Reading the interface of a Cas2 minibinder

The target is the CRISPR-associated endonuclease Cas2 from Dialister micraerophilus: MRVIVMFDLPTTTAEERKEYMCFRKYLIRKGYDMLQYSVYSRIVKHRDEADSCLFGLQLNIPSSGNVRVLTVTEKQYAQMKIILGKPTVTEEKVCAKELIIL

The starting design is a 91-residue minibinder: DEEVSAFVDKFLGDDFEEIEKEYNRLMEAEDAEGAIDILNRINDRLEILYDYAEKGLLSEEQKAMLDKAFESFREYEKRYGDLRARQAAAQ

The two are predicted to dock like this:
């Protein structure tokens, strides 16, 4: 089973940035892997462990923002489709530089 | 306090530049495992520095440098996420 954590946290103030860094560190310490920006997953063996993860997350949430948690089977996780994976803004700048040469 | 200020200046200056060079090298090599380790090290240090800011231990110039380092970290996270998505799609 996998516990997937998806969040959108404000980072406008120094306190919000500290809370962002603390929450991310909590996820890493608990064995979550970063799948993509603001999306983390952790492998768990059983429903009881998934419920324990949710309880721990509820005790460690930031003061503001949105945090969503979804538990899926390994079969469902393996069926996750990666529809789009393309170059970042940095790679686009390289392409623009090549066009300038032309 | 002078020791704290010197630590902050070194970390946000030359030490941060070296960590950024290492991150960029690992990302160019598509070493996702190495790159996430660097992100986690930056996370730990920024957390400490924001705690110093909360305690009033940073100058306004140091706070501005810290905020710039945080925005760089956010950009590195986005680039890392894009790498992970590309590697997953290639499978």
């Amino acid at each position: 089973m996998r516990v997937i954590v998806m969040f959108d946290l404000p980072t406008t103030t120094a306190e919000e940035r500290k809370e962002y860094m603390c929450f991310r560190k909590y996820l890493i310490r608990k064995g979550y892997d970063m799948l993509q920006y603001s999306v983390y997953s952790r492998i768990v063996k059983h429903r009881d462990e998934a419920d324990s993860c949710l309880f721990g997350l509820q005790l460690n949430i930031p003061s503001s923002g949105n945090v969503r948690v979804l538990t899926v089977t390994e079969k469902q996780y393996a069926q996750m489709k990666i529809i789009l994976g393309k170059p970042t803004v940095t790679e686009e700048k390289v392409c623009a530089k090549e066009l300038i040469i032309l | 306090d002078e020791e704290v200020s010197a630590f902050v200046d070194k970390f946000l200056g030359d030490d941060f530049e070296e960590i950024e060079k290492e991150y960029n090298r690992l990302m160019e090599a598509e070493d996702a495992e190495g790159a996430i380790d660097i992100l986690n090290r930056i996370n730990d240090r920024l957390e400490i520095l924001y705690d110093y800011a909360e305690k009033g231990l940073l100058s306004e110039e140091q706070k501005a440098m810290l905020d710039k380092a945080f925005e760089s970290f956010r950009e590195y996270e986005k680039r890392y996420g894009d790498l992970r998505a590309r590697q997953a799609a290639a499978q």

The binder's second and third helices lie against a target helix bearing positively charged R17, K18, R24 and K25 around Y20 and M21. Its third helix also reaches target M34 and Y37. All structures and changes in binding described here are computed predictions, unconfirmed by measurement. Each mutant is made from, and compared with, the running best, initially the starting design.

Q: What do R45K and L46V do in the binder's second helix?

A: The pair is predicted to be beneficial and is carried forward. Position 45 has no lasting target contact either way, while V46 rests on target M21 just as leucine does. The contacts do not explain the gain, and neither substitution can be credited alone.

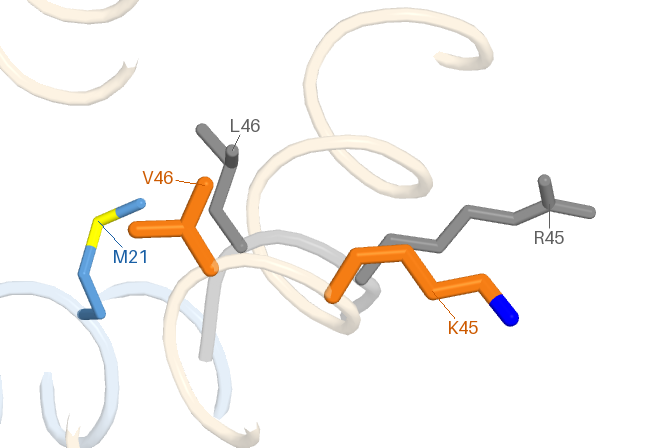
L46V and R45K are shown with target M21, with old side chains in gray, new ones in orange and target residues in blue. These views use one predicted model apiece and draw its polar contacts as dashes; the text counts only contacts that most of the models share.

Q: How do E77R and R86I fare in the third helix?

A: They come out far behind in the prediction and are dropped. Binder E77 normally hydrogen-bonds to target Y20 and forms a salt bridge with target R24, while binder R86 pairs with target E91. The mutant cannot be placed reliably, so its contacts are unknown. Repulsion between the new arginine and target R24 is a plausible cause, but R86I may contribute.

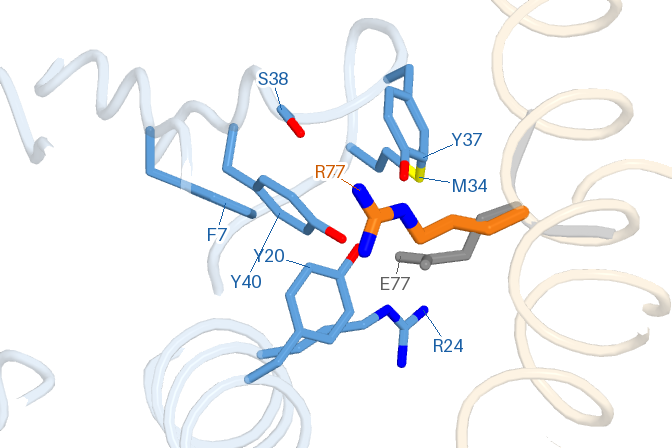
E77R is overlaid on the earlier pose, among target residues including Y20, R24, M34 and Y37.

Q: What about E30K in a binder loop, with N40Y in the second helix?

A: This mutant is far inferior by the score. Position 30 makes no steady contact before or after. Tyrosine at 40 still lies against target I28 but lacks asparagine's hydrogen bond to target R24. That loss may outweigh a new salt bridge from binder E71 to target R17, although the two substitutions are not separated.

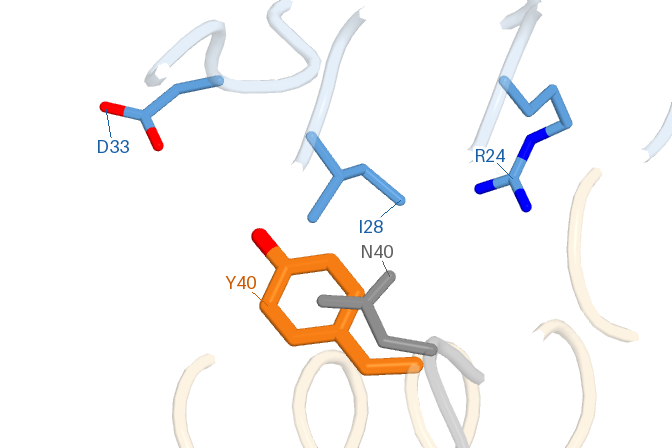
N40Y is shown with target R24, I28 and D33.

Q: What happens with R74L in the third helix?

A: It comes out ahead in the prediction and joins the running best. Leucine gives up arginine's hydrogen bonds to target T11 and Y37 but stays against target Y20, and binder E77 shifts its packing from Y20 to target R24. A compact nonpolar side chain may suit this aromatic patch better than another positive charge near an already positive surface.

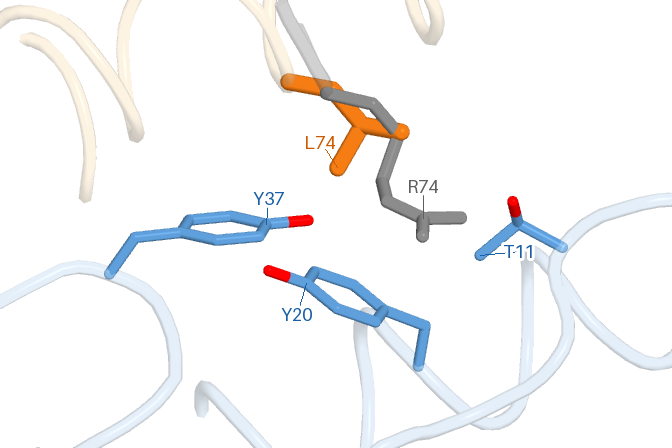
R74L is shown with target T11, Y20 and Y37.

Q: How does M65R, in the same helix, compare?

A: It is predicted to be neutral and is not kept. Neither side chain holds a contact with the target. Elsewhere, binder D44 loses its salt bridge to target K25 without evident cost.

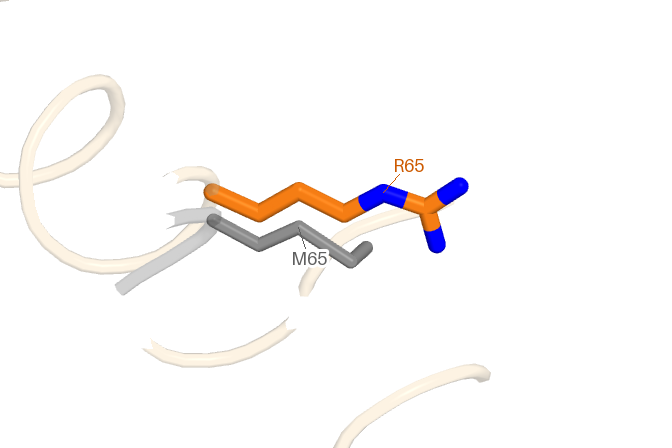
M65R is shown with no target residue near enough to draw.

Q: What follows from D67Q in the third helix?

A: The prediction is about level, so D67 stays. Glutamine trades the salt bridge to target R17 for packing against it, and binder Y50 gains a hydrogen bond to that arginine. These contacts may compensate for the lost charge pair.

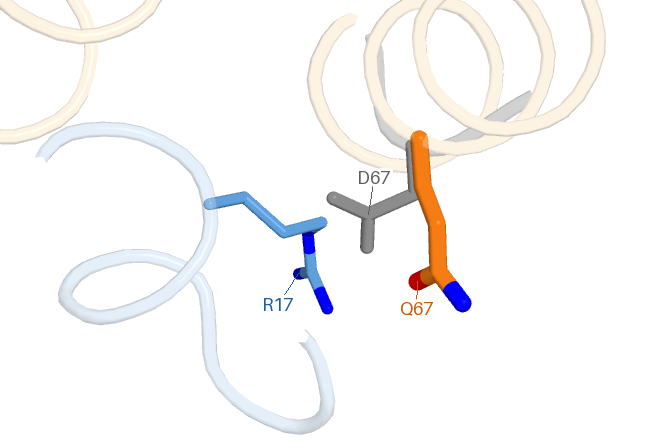
D67Q is shown beside target R17.

Q: What do D82Q and R86L do toward the end of the third helix?

A: They are about even by the score and are left behind. Neither position has a steady target contact in the running best or the mutant. Tolerance of leucine at 86 hints that E77R is the more damaging half of the earlier pair.

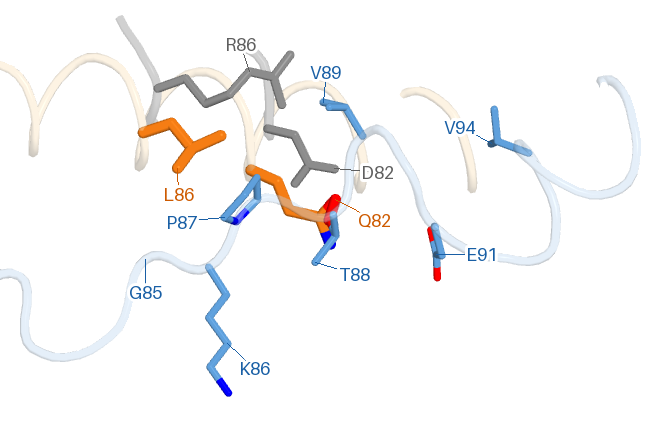
R86L and D82Q are shown near target residues including K86, E91 and V94.

Q: How do F70L and E77D fare together in the third helix?

A: They are predicted to be strongly deleterious. Binder F70 spans target T11, R17, Y20 and M21, whereas leucine reaches only R17 and M21. Aspartate at 77 keeps the salt bridge to target R24 and hydrogen-bonds to target Y20, but loses target Y37. Binder N40, E47 and Y50 each lose a packing partner, though other contacts appear. Shortening both central side chains may unsettle the fit, with the share of each unknown.

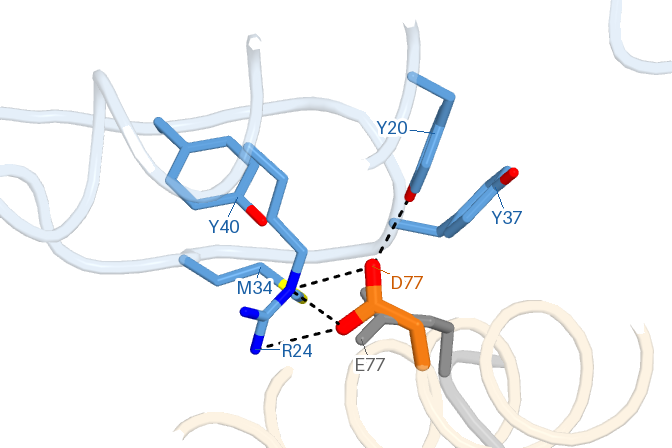
E77D is shown with target Y20, R24, M34, Y37 and Y40.

Q: What about N40V in the second helix, with A89R near the binder's end?

A: The mutant falls far behind in the prediction. Valine only grazes target I28 and has no side-chain hydrogen bond to offer target R24. Binder N43 also loses its bond to R24, and binder R84 its bond to the target M34 backbone. Binder R89 now meets target K86, and binder D44 pairs with target R29. Both mutants that replace N40 fare badly, suggesting that its amide matters, though neither changes it alone.

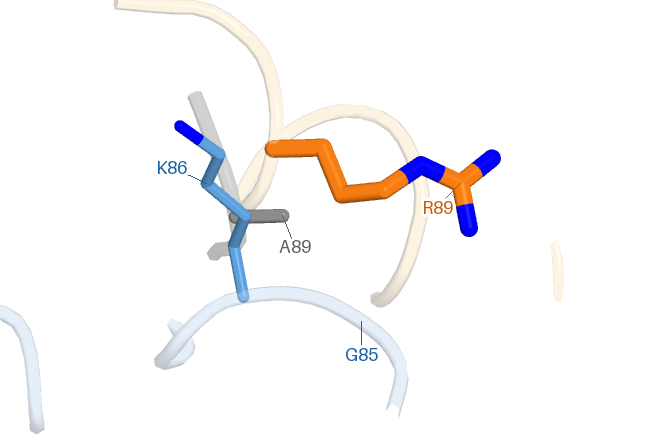
A89R is shown near target G85 and K86, with the old binder overlaid on the new pose.

Q: What is the effect of K78R in the third helix?

A: It is neutral in the prediction, and K78 remains. Both long, positive side chains lie against target Y37, apparently to similar effect.

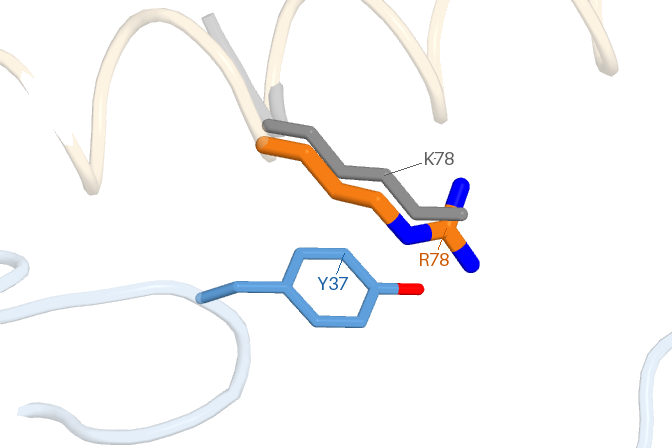
K78R is shown beside target Y37.

Q: How does D51H in the second helix compare?

A: It roughly ties by the score and is not adopted. Histidine keeps contact with target K18 but loses the salt bridge, while binder N43 gains contacts with target R24 and the K25 backbone. This charge pair seems dispensable.

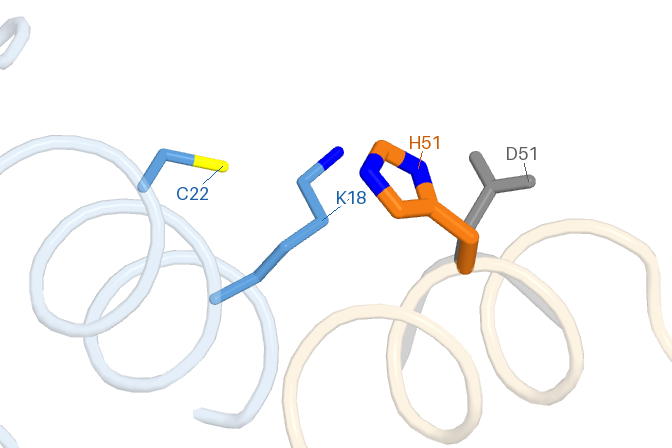
D51H is shown with target K18 and C22.

Q: What happens with F73E and R84Q in the third helix?

A: The pair is inferior by the score. Binder F73 covers target M21 and R24, while glutamate meets only M21. Glutamine at 84 preserves the hydrogen bond to the target M34 backbone but loses a salt bridge to target D33. Either that loss or a charge placed against nonpolar methionine could be responsible, despite added packing by binder E77.

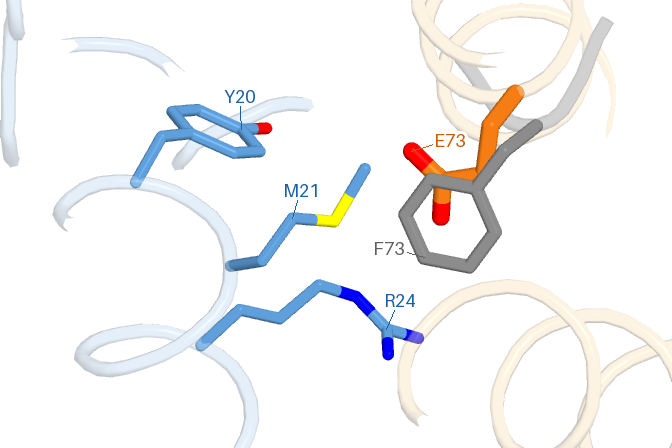
F73E is shown with target Y20, M21 and R24.

Q: What does Y50K do in the second helix?

A: It is predicted to be deleterious, so Y50 stays. The tyrosine lies across target A14, R17 and K18. Lysine touches target R17 and M21 instead and brings its positive charge close to R17. Lost ring packing and repulsion probably both contribute, and binder N40, E47 and F73 lose contacts too.

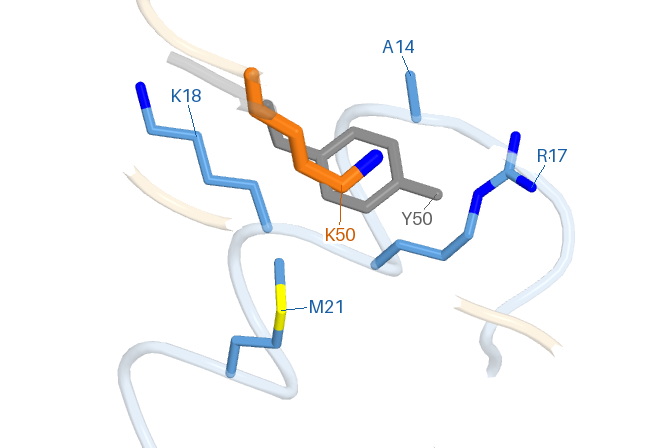
Y50K is shown with target A14, R17, K18 and M21.

Q: What about D51G at the next position?

A: It comes out about level in the prediction and is not kept. Glycine loses the salt bridge and scarcely reaches target K18. Together with D51H, this suggests that the side chain at 51 contributes little.

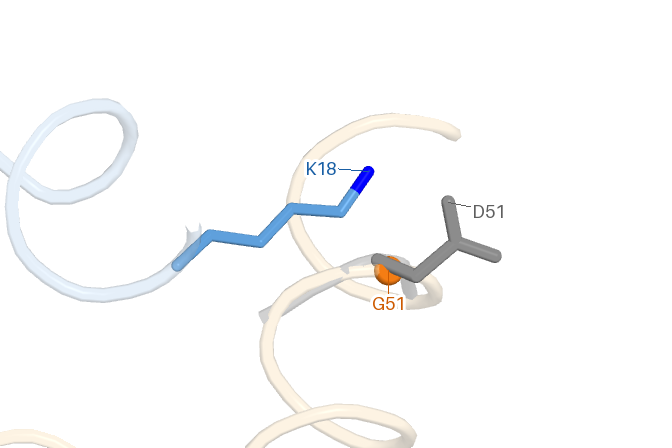
D51G is shown beside target K18.

Q: How does A85V fare late in the third helix?

A: It is superior by the score and enters the running best. Alanine only brushes target L35, whereas valine settles against target Q36. The larger nonpolar side chain plausibly fills space beside this target strand.

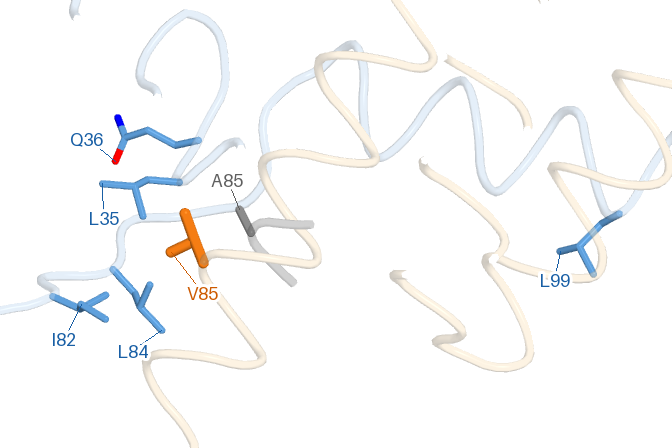
A85V is shown with target L35, Q36, I82, L84 and L99.

Q: What is the effect of D67Y in the third helix?

A: It is predicted to be neutral and is not retained. Tyrosine replaces the salt bridge to target R17 with packing, as glutamine does, and binder A89 gains contact with target L84. Position 67 appears not to need a charge.

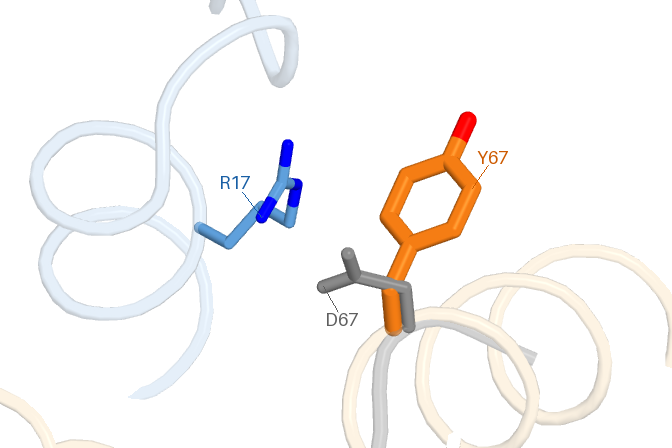
D67Y is shown beside target R17.

The overall best carries R45K, L46V, R74L and A85V, has a confidently modelled interface, and comes out far ahead of the start in the prediction: DEEVSAFVDKFLGDDFEEIEKEYNRLMEAEDAEGAIDILNRINDKVEILYDYAEKGLLSEEQKAMLDKAFESFLEYEKRYGDLRVRQAAAQ

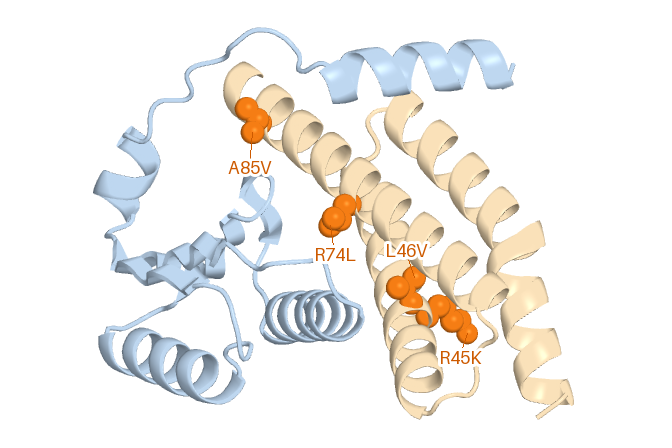
The final complex is shown with the target in pale blue, the binder in pale orange and side chains that differ from the start as orange spheres.

The predictions favor a binder that covers the target helix with aromatic side chains: Y50 over target A14, R17 and K18, and F70 and F73 around target M21. They also favor polar partners for target R24, namely the amides of N40 and N43 and the long acidic side chain of E77. Of these binder positions, only Y50 is tested alone, and N43 is never substituted.

Modest nonpolar side chains are favored at binder 74, against target Y20, and at 85, against target Q36, while V46 is supported only in company with K45. Binder positions 51, 65, 67, 78, 82 and 86 tolerate some change, so not every salt bridge needs preserving. The predictions argue against placing positive charge beside target R17 or R24, shortening binder 70 and 77 together, or giving up the central aromatic rings and the hydrogen bonds to target R24.